The target was dermatopontin from Elysia (the sequence shown may be one domain of it), and the binder was a nanobody.

Target sequence: MCARYCSQAALLALLLGLALGQSYENDWDQPLDFSCPEGQLISYVNSYHSNYYEDRRWRFYCRNANYGAVTSCEWTSDYVNDWDGALSYMCPENMALAGVASVHSNYYEDRRLKFKCCGHAGYKMDSCILTGELHAPDKELKYFVPDGSVLGGWVSEHFDVSEDRIHRMIVCKFNK

Starting binder sequence: EVQLVESGGGLVQAGGSLRLSCVASGITVKDHLLAWYRQPPGNERDWVATILEKFTRYADSVKGRFTVSRDNAKNTLYLQMNSLEPEDTATYYCWDGNTGIWGQGTLVTVSS

Predicted starting complex, target first:
Amino acid sequence: MCARYCSQAALLALLLGLALGQSYENDWDQPLDFSCPEGQLISYVNSYHSNYYEDRRWRFYCRNANYGAVTSCEWTSDYVNDWDGALSYMCPENMALAGVASVHSNYYEDRRLKFKCCGHAGYKMDSCILTGELHAPDKELKYFVPDGSVLGGWVSEHFDVSEDRIHRMIVCKFNK
Amino acid sequence: EVQLVESGGGLVQAGGSLRLSCVASGITVKDHLLAWYRQPPGNERDWVATILEKFTRYADSVKGRFTVSRDNAKNTLYLQMNSLEPEDTATYYCWDGNTGIWGQGTLVTVSS
């Protein structure tokens, strides 16, 4: 329907978003609730920190899985980290990250995260690696998932001094 | 000095079992992403298994036969290998994803 009935304003907003560096998926201190389009997995993670809000805004891009249809998705049943606590999460072995939801606490100056995993029984993920730290404290995170790979999981630690989290990704090869 | 040292390799008959160990020294690895790789003679190094906290992943060729585990009190990673086949013959390496450090390897030979 959108491709056929996108208003001029909605189409212009999409194009202007590309021209203006695209909107983030959340406002400062507000919930994040992002899902990839059906059939896609996260391929790009971007985040910007504000010292004023002591929070991050997030942006994600997605791409097709290349092996066949993504046929099942599930969210984690609860947030995977405690406030100020370490975050360490991996999707089920035939699935990869396809969504992120999060809430902010002004008291903790931190976020708790949930993840959406999507996959298909015919997918095979192996050779998982953990990236180095993807940004310095309070600095921009910009990570492109290598071609042929997927995000298999997410690792993060909170640092009280900066009131920020340092993020790392678990990146897996995606073999037939 | 930070080191990973594998042990437990040897000669075993097809259908047999072995348990490999990888002891970390100079660092504590309890919260690290750890993995086993293997390099068959004349071939490239292949991923075998990964562990992070309670999460485990296995290459298809070893699922149901191999189990990765760890003992944080001993700072040690394990690979339990059951139902061994000649195709499992390789030098097995442990790897610490957080530091990028590899062990020196332990040879496993499976005879028919």

A structure prediction model produced every structure and binding outcome described here; none of them was measured.

### Mutant 1: Gly97→Phe

Against the working design, Gly97→Phe was predicted to lose on binding. Gly97 sits in the binder's CDR3 loop (residues are numbered straight along each chain, not by an antibody scheme). It made only light contact with the target's Leu130 and Arg168. With Phe there, the model found no placement it trusted, so there are no new contacts to compare. A likely reason is size: a large ring replaced a residue with no side chain at a close approach. The mutation was dropped.

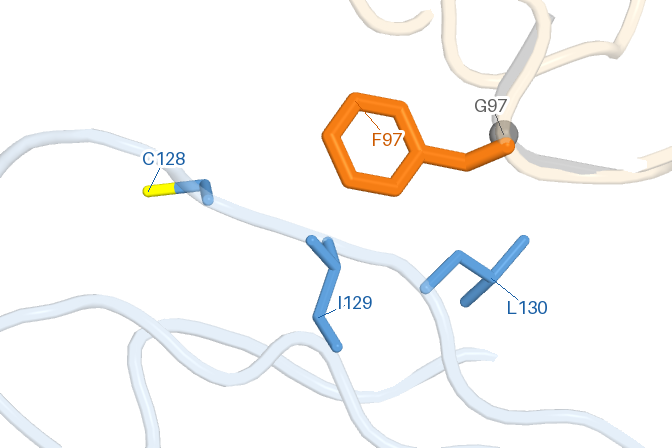
Close-up of Gly97→Phe laid onto the earlier design's pose, with the old side chain gray, the new one orange and the target's Cys128, Ile129 and Leu130 blue. In every panel, a dashed line is a polar contact in that particular model; the text follows the consensus of the predictions, so the two can differ.

### Mutant 2: Arg57→Phe

In the Arg57→Phe mutant, recognition of the target was predicted to be poorer than in the working design. Arg57, in CDR2, lay against the target's Met90 and Glu93, and its side chain hydrogen-bonded to the backbone of Cys91. Phe can cover Met90 with its greasy ring, but it has no positive charge to offer Glu93 and cannot replace the hydrogen bond. That probably mattered, although the model gave no reliable pose to confirm it. Arg57 stayed.

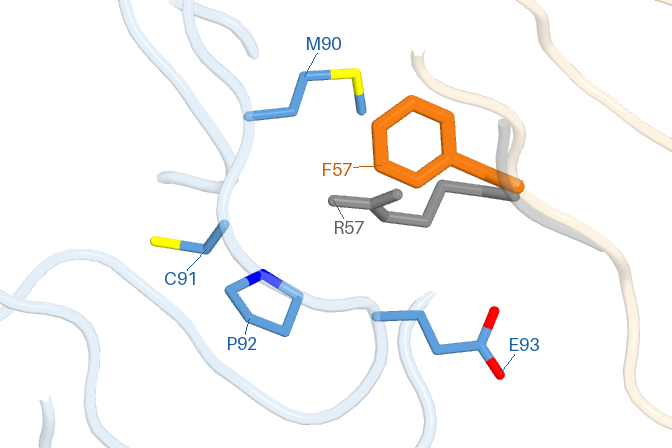
Close-up of Arg57→Phe laid onto the earlier design's pose, with the target's Met90, Cys91, Pro92 and Glu93.

### Mutant 3: Arg57→Glu

The modelled binding outcome for Arg57→Glu, with the working design as the point of comparison, was a loss. This mutation reversed the charge at the same CDR2 position. Where Arg57 had been a positive partner beside the target's Glu93, the new Glu would put two negative charges near each other. Repulsion is a reasonable inference, but the predicted interface was too uncertain to show it. The working design was unchanged.

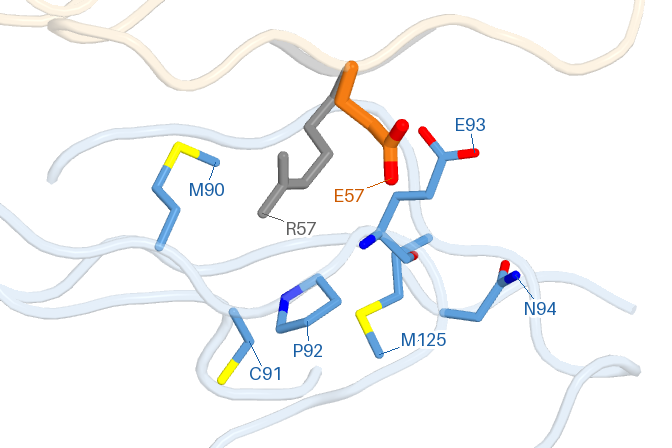
Close-up of Arg57→Glu laid onto the earlier design's pose, with the target's Met90, Cys91, Pro92, Glu93, Asn94 and Met125.

### Mutant 4: Arg57→Asn

For Arg57→Asn, the predicted target affinity was lower than the working design's. Asn is polar and can still hydrogen-bond, so this mutation kept some of Arg's character. It is also much shorter and carries no charge, so it may not have been able to cover Met90 and Glu93 as Arg57 did. Again the model did not settle on a dependable pose, and Arg57 was kept.

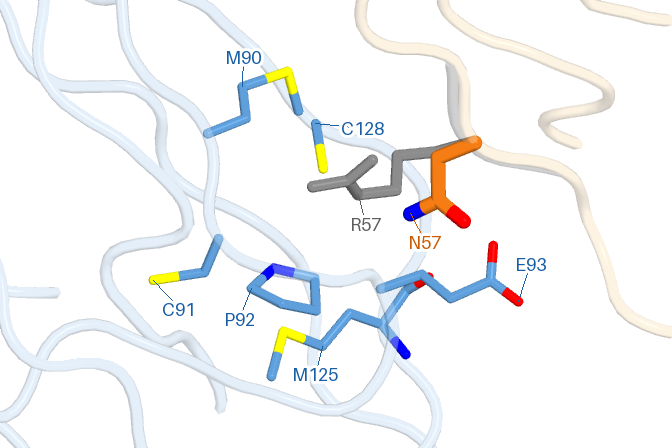
Close-up of Arg57→Asn laid onto the earlier design's pose, with the target's Met90, Cys91, Pro92, Glu93, Met125 and Cys128.

### Mutant 5: Gly97→Pro

Against the working design, Gly97→Pro was expected to lose on binding. This was the CDR3 glycine again, with its slight contact to the target's Leu130 and Arg168. Pro is much smaller than Phe, but it is rigid, and glycine is the most flexible residue. The loop may have needed that freedom, though with no trustworthy pose for the mutant this remains a guess. Gly97 stayed.

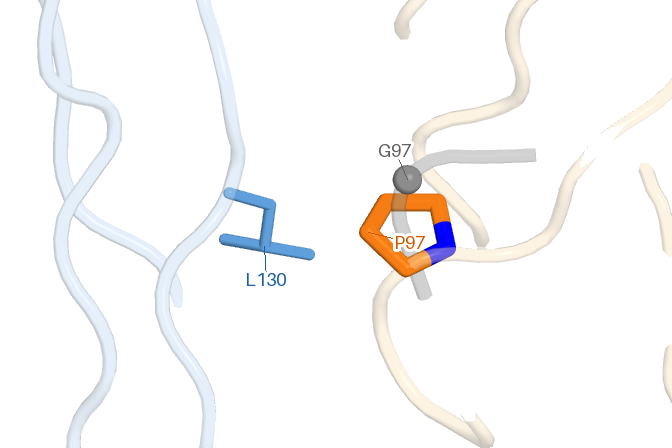
Close-up of Gly97→Pro, with the target's Leu130.

### Mutant 6: Arg57→Val

In the Arg57→Val mutant, recognition of the target was predicted to be poorer than in the working design. Val is small and hydrophobic. It could offer Met90 a little greasy surface, but nothing to Glu93 and no side-chain hydrogen bond to the backbone of Cys91. The loss fits the idea that Arg's charge and polar reach were useful here. No firm pose came out of the model, and the mutation was not carried forward.

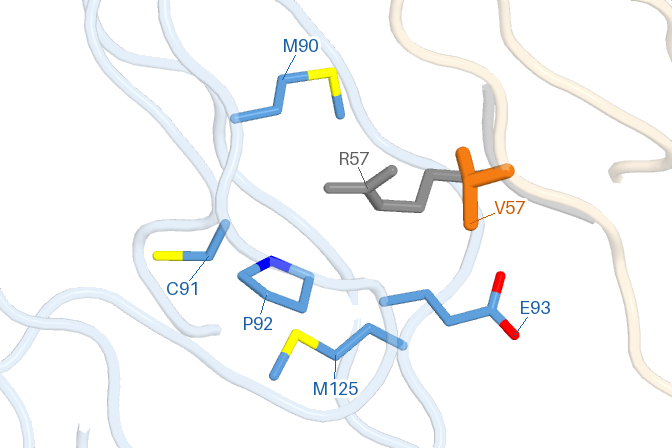
Close-up of Arg57→Val laid onto the earlier design's pose, with the target's Met90, Cys91, Pro92, Glu93 and Met125.

### Mutant 7: Leu52→Gly

The predicted binding outcome for Leu52→Gly, with the working design as the point of comparison, was a loss. Leu52, in CDR2, rested on the target's Met90, one hydrophobic side chain against another. Gly removed that side chain entirely, which probably cost the contact and loosened the loop. The model offered no pose firm enough to check. Leu52 was retained.

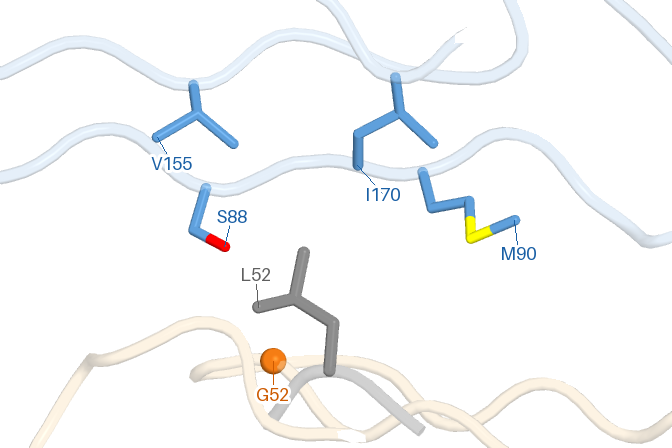
Close-up of Leu52→Gly, with the target's Ser88, Met90, Val155 and Ile170.

### Mutant 8: Leu33→Trp

For Leu33→Trp, the modelled target affinity was lower than the working design's. Leu33, in CDR1, nestled against the target's Leu130 and Ile170, a small greasy patch. Trp is hydrophobic too, so lost greasiness is an unlikely explanation. Its much larger ring system may simply not have fitted. The mutant's own contacts could not be read with confidence, and Leu33 stayed.

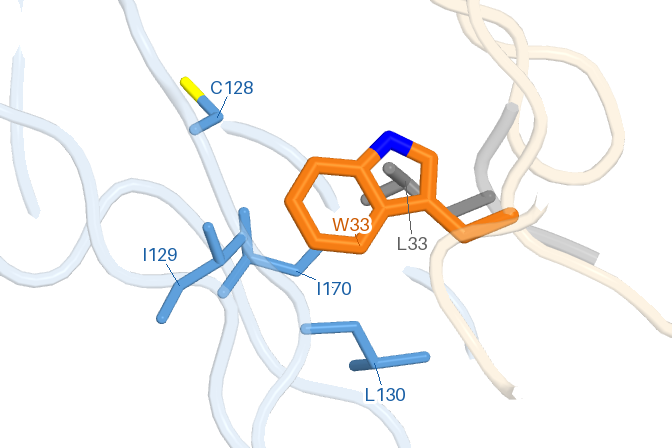
Close-up of Leu33→Trp, with the target's Cys128, Ile129, Leu130 and Ile170.

### Mutant 9: Arg57→Trp and Gly97→Glu

Against the working design, Arg57→Trp together with Gly97→Glu was predicted to lose on binding. The first mutation swapped the CDR2 charge beside Glu93 for a large aromatic ring. The second put a negative side chain in CDR3 near the target's Arg168, where opposite charges might have attracted. Any such benefit did not rescue the pair. The two changes came together and the pose was unreliable, so the loss can't be assigned to either. Neither was kept.

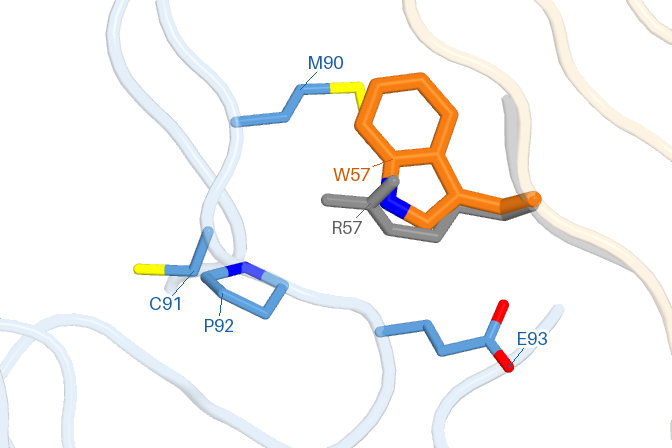
Close-up of Arg57→Trp laid onto the earlier design's pose, with the target's Met90, Cys91, Pro92 and Glu93.

### Mutant 10: Phe55→Ile and Trp95→Tyr

In the mutant carrying Phe55→Ile and Trp95→Tyr, recognition of the target was predicted to be far better than in the working design. In CDR2, Phe55 had touched the target's Tyr89 and Met90; Ile55 touched Ser88 and Tyr89. In CDR3, Trp95 had sat against Ile129; Tyr95 lay against Ser127, and its side chain hydrogen-bonded to the backbone of Ser127 and Cys128.

The whole pose shifted as well. The binder's Tyr37 gained a hydrogen bond to the backbone of Ser127, and Thr50 reached Met90, while Leu52 lost Met90 and Arg57 lost its bond to Cys91. Tyr's added polar group plausibly helped, but the two mutations were not separated. Both were carried forward.

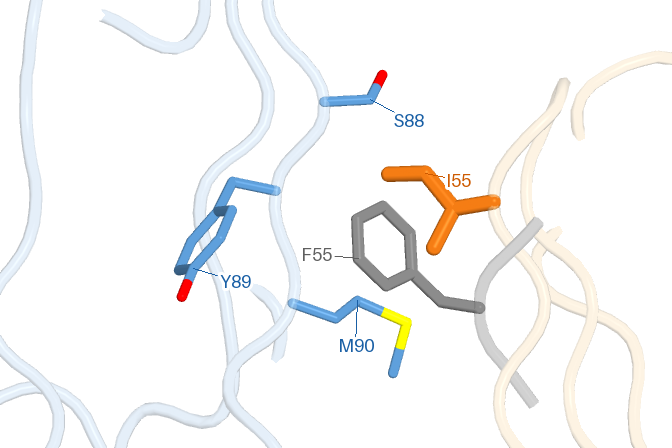
Close-up of Phe55→Ile, with the target's Ser88, Tyr89 and Met90.

### Mutant 11: Leu33→Pro

The predicted binding outcome for Leu33→Pro, with the new working design as the point of comparison, was a large loss. Leu33 still lay against the target's Leu130 and Ile170. Pro is smaller and more rigid, so it probably filled that greasy patch less well and may also have disturbed CDR1. The model had no settled pose for it. Leu33 stayed.

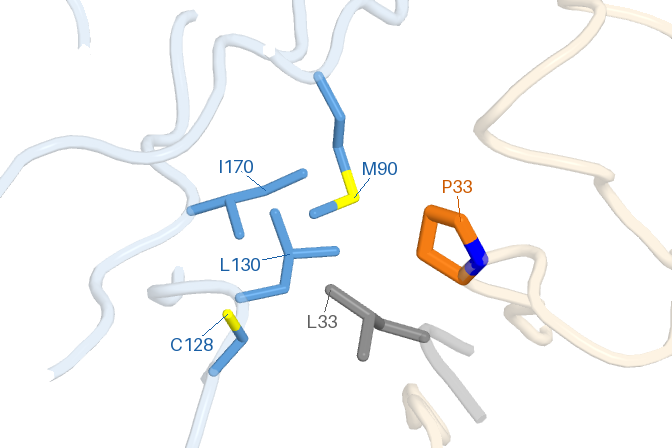
Close-up of Leu33→Pro, with the target's Met90, Cys128, Leu130 and Ile170.

### Mutant 12: Leu33→Ile and Glu53→Asp

For Leu33→Ile combined with Glu53→Asp, the predicted target affinity was much lower than the working design's. Ile is as greasy as Leu and differs only in shape. Glu53, in CDR2, had just grazed the target's Ser88, and Asp is one carbon shorter with the same charge. Both changes look mild, and without a dependable pose the contacts don't explain so large a drop. Nor can it be pinned on one mutation. Both were dropped.

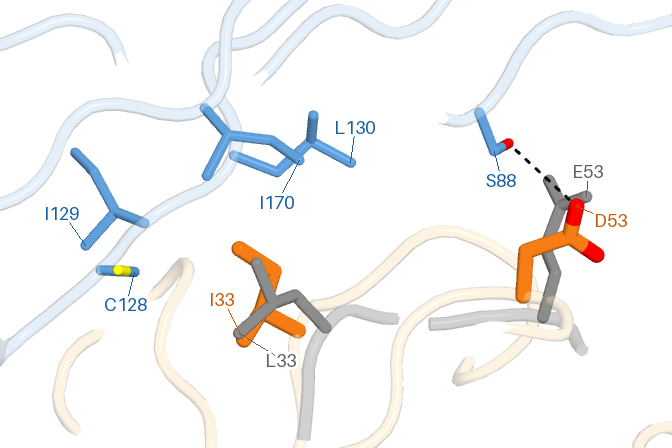
Close-up of Leu33→Ile and Glu53→Asp, with the target's Ser88, Cys128, Ile129, Leu130 and Ile170.

### Mutant 13: Arg57→Asn, in the new background

Against the working design, Arg57→Asn was expected to lose heavily on binding. The same swap had been made before the pose shifted. Now Arg57 covered the target's Met90 and its side chain hydrogen-bonded to that residue's backbone, no longer to that of Cys91. Asn probably fell short again, being smaller and uncharged, though its pose was not reliable. Arg57 was kept.

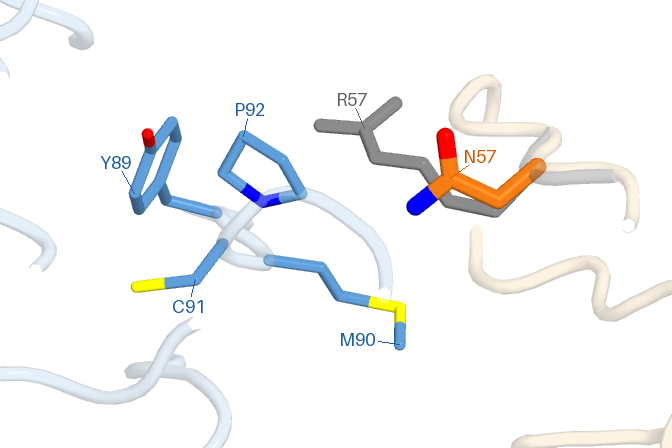
Close-up of Arg57→Asn laid onto the earlier design's pose, with the target's Tyr89, Met90, Cys91 and Pro92.

### Mutant 14: Thr99→Asn

In the Thr99→Asn mutant, recognition of the target was predicted to be better than in the working design. Residue 99, in CDR3, had no steady contact with the target before or after. Elsewhere, the binder's Trp102 came to rest on Ser127, while Ile55 let go of Tyr89. Any benefit would have to be indirect, perhaps through the loop's shape, and the contacts don't settle it. Asn99 was carried forward.

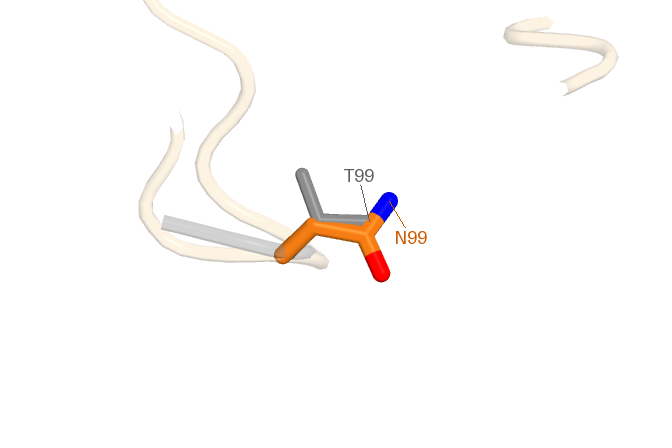
Close-up of Thr99→Asn, where no target residue is close enough to be drawn.

### Mutant 15: Tyr95→Phe

The modelled binding outcome for Tyr95→Phe, with the working design as the point of comparison, was a gain. Tyr95 had hydrogen-bonded through its side chain to the backbone of the target's Ser127 and Cys128. Phe95 cannot do that, but it kept the aromatic ring, which now lay against Ser127 and Ile129. Better greasy contact with Ile129 may have outweighed the lost bonds. Ile55 also lost its contact with Ser88. Phe95 was carried forward.

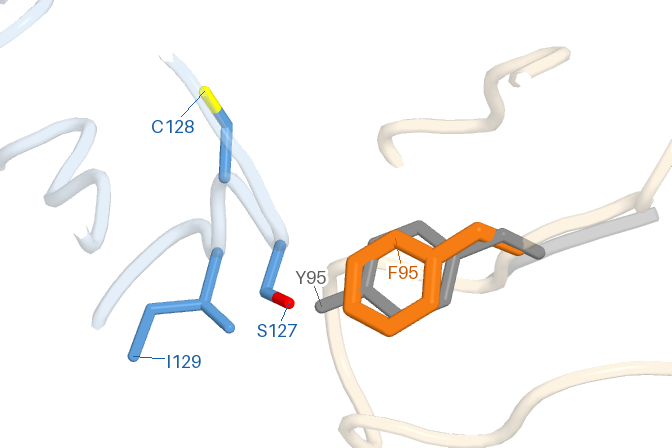
Close-up of Tyr95→Phe, with the target's Ser127, Cys128 and Ile129.

### Mutant 16: Thr50→Arg and Phe95→Leu

For Thr50→Arg combined with Phe95→Leu, the predicted target affinity was far lower than the working design's. In CDR2, Arg50 still covered Met90 and added Cys128. In CDR3, Leu95 only grazed Cys128, where Phe95 had held Ser127 and Ile129. The pose shifted, and the binder's Arg45 lost its salt bridge with the target's Asp126. Losing the aromatic ring may have contributed, but the pair was never split. Neither mutation was kept.

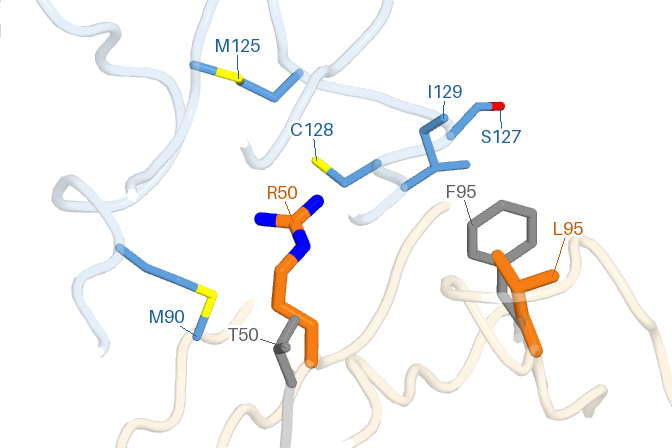
Close-up of Thr50→Arg and Phe95→Leu, with the target's Met90, Met125, Ser127, Cys128 and Ile129.

### Mutant 17: Asn98→Asp

Against the working design, Asn98→Asp was predicted to lose heavily on binding. Asn98, in CDR3, had rested on the target's Leu130. Asp98 instead formed a salt bridge with Arg168, and the binder's Tyr37 lost its contact with Asp126. The new charge pair evidently did not compensate in the model, perhaps because a charged group suits greasy Leu130 poorly. Asn98 stayed.

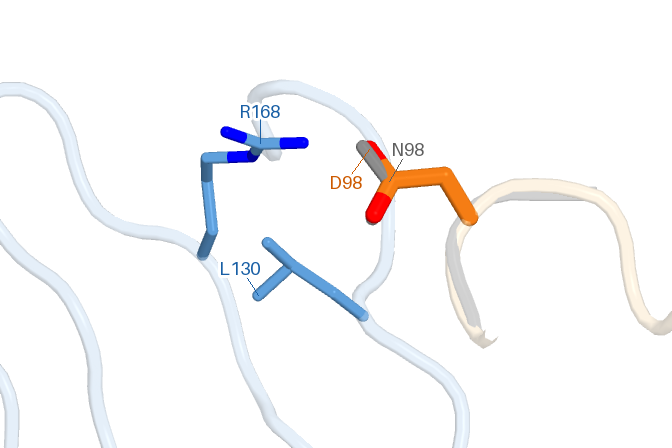
Close-up of Asn98→Asp, with the target's Leu130 and Arg168.

### Where it ended, and what this target wants

The best design overall was mutant 15, which carries Phe55→Ile, Trp95→Phe and Thr99→Asn relative to the start. It was predicted to bind far better than the starting design, with a confident modelled interface.

Final binder sequence: EVQLVESGGGLVQAGGSLRLSCVASGITVKDHLLAWYRQPPGNERDWVATILEKITRYADSVKGRFTVSRDNAKNTLYLQMNSLEPEDTATYYCFDGNNGIWGQGTLVTVSS

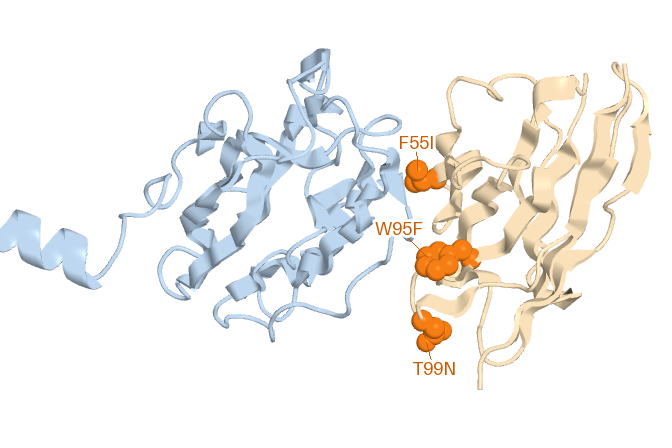
The whole final complex, with the target pale blue, the binder pale orange and the side chains that differ from the start shown as orange spheres.

The predictions favor an aromatic side chain at position 95, against the target's Ser127 and Ile129. Phe was preferred to Tyr there, while the evidence against Trp and Leu came from paired mutations. They favor Leu at 33, facing Leu130 and Ile170: Trp and Pro both lost, as did Ile alongside a second change. They favor Arg at 57, since every replacement lost, whether greasy, polar or negative, though Trp was tested only in a pair.

Gly97 is best left alone; in the final model its backbone hydrogen-bonds to that of Leu130. Asn98 is better left uncharged, even with Arg168 nearby. Leu52 should not be cut back to Gly, at least in the starting pose. Asn99 helped for reasons the contacts don't show, and Ile55 arrived in a winning pair but has no notable contact in the final model.

The framework also appears to matter: Arg45 pairs with Asp126, Asp46 with Lys124, and Tyr37 hydrogen-bonds to the backbone of Ser127 and Cys128. None of these was mutated, so their importance is inferred. The binder's Glu53 and Asp60 sit near the target's Glu157 and Glu93, so adding more negative charge there looks unwise.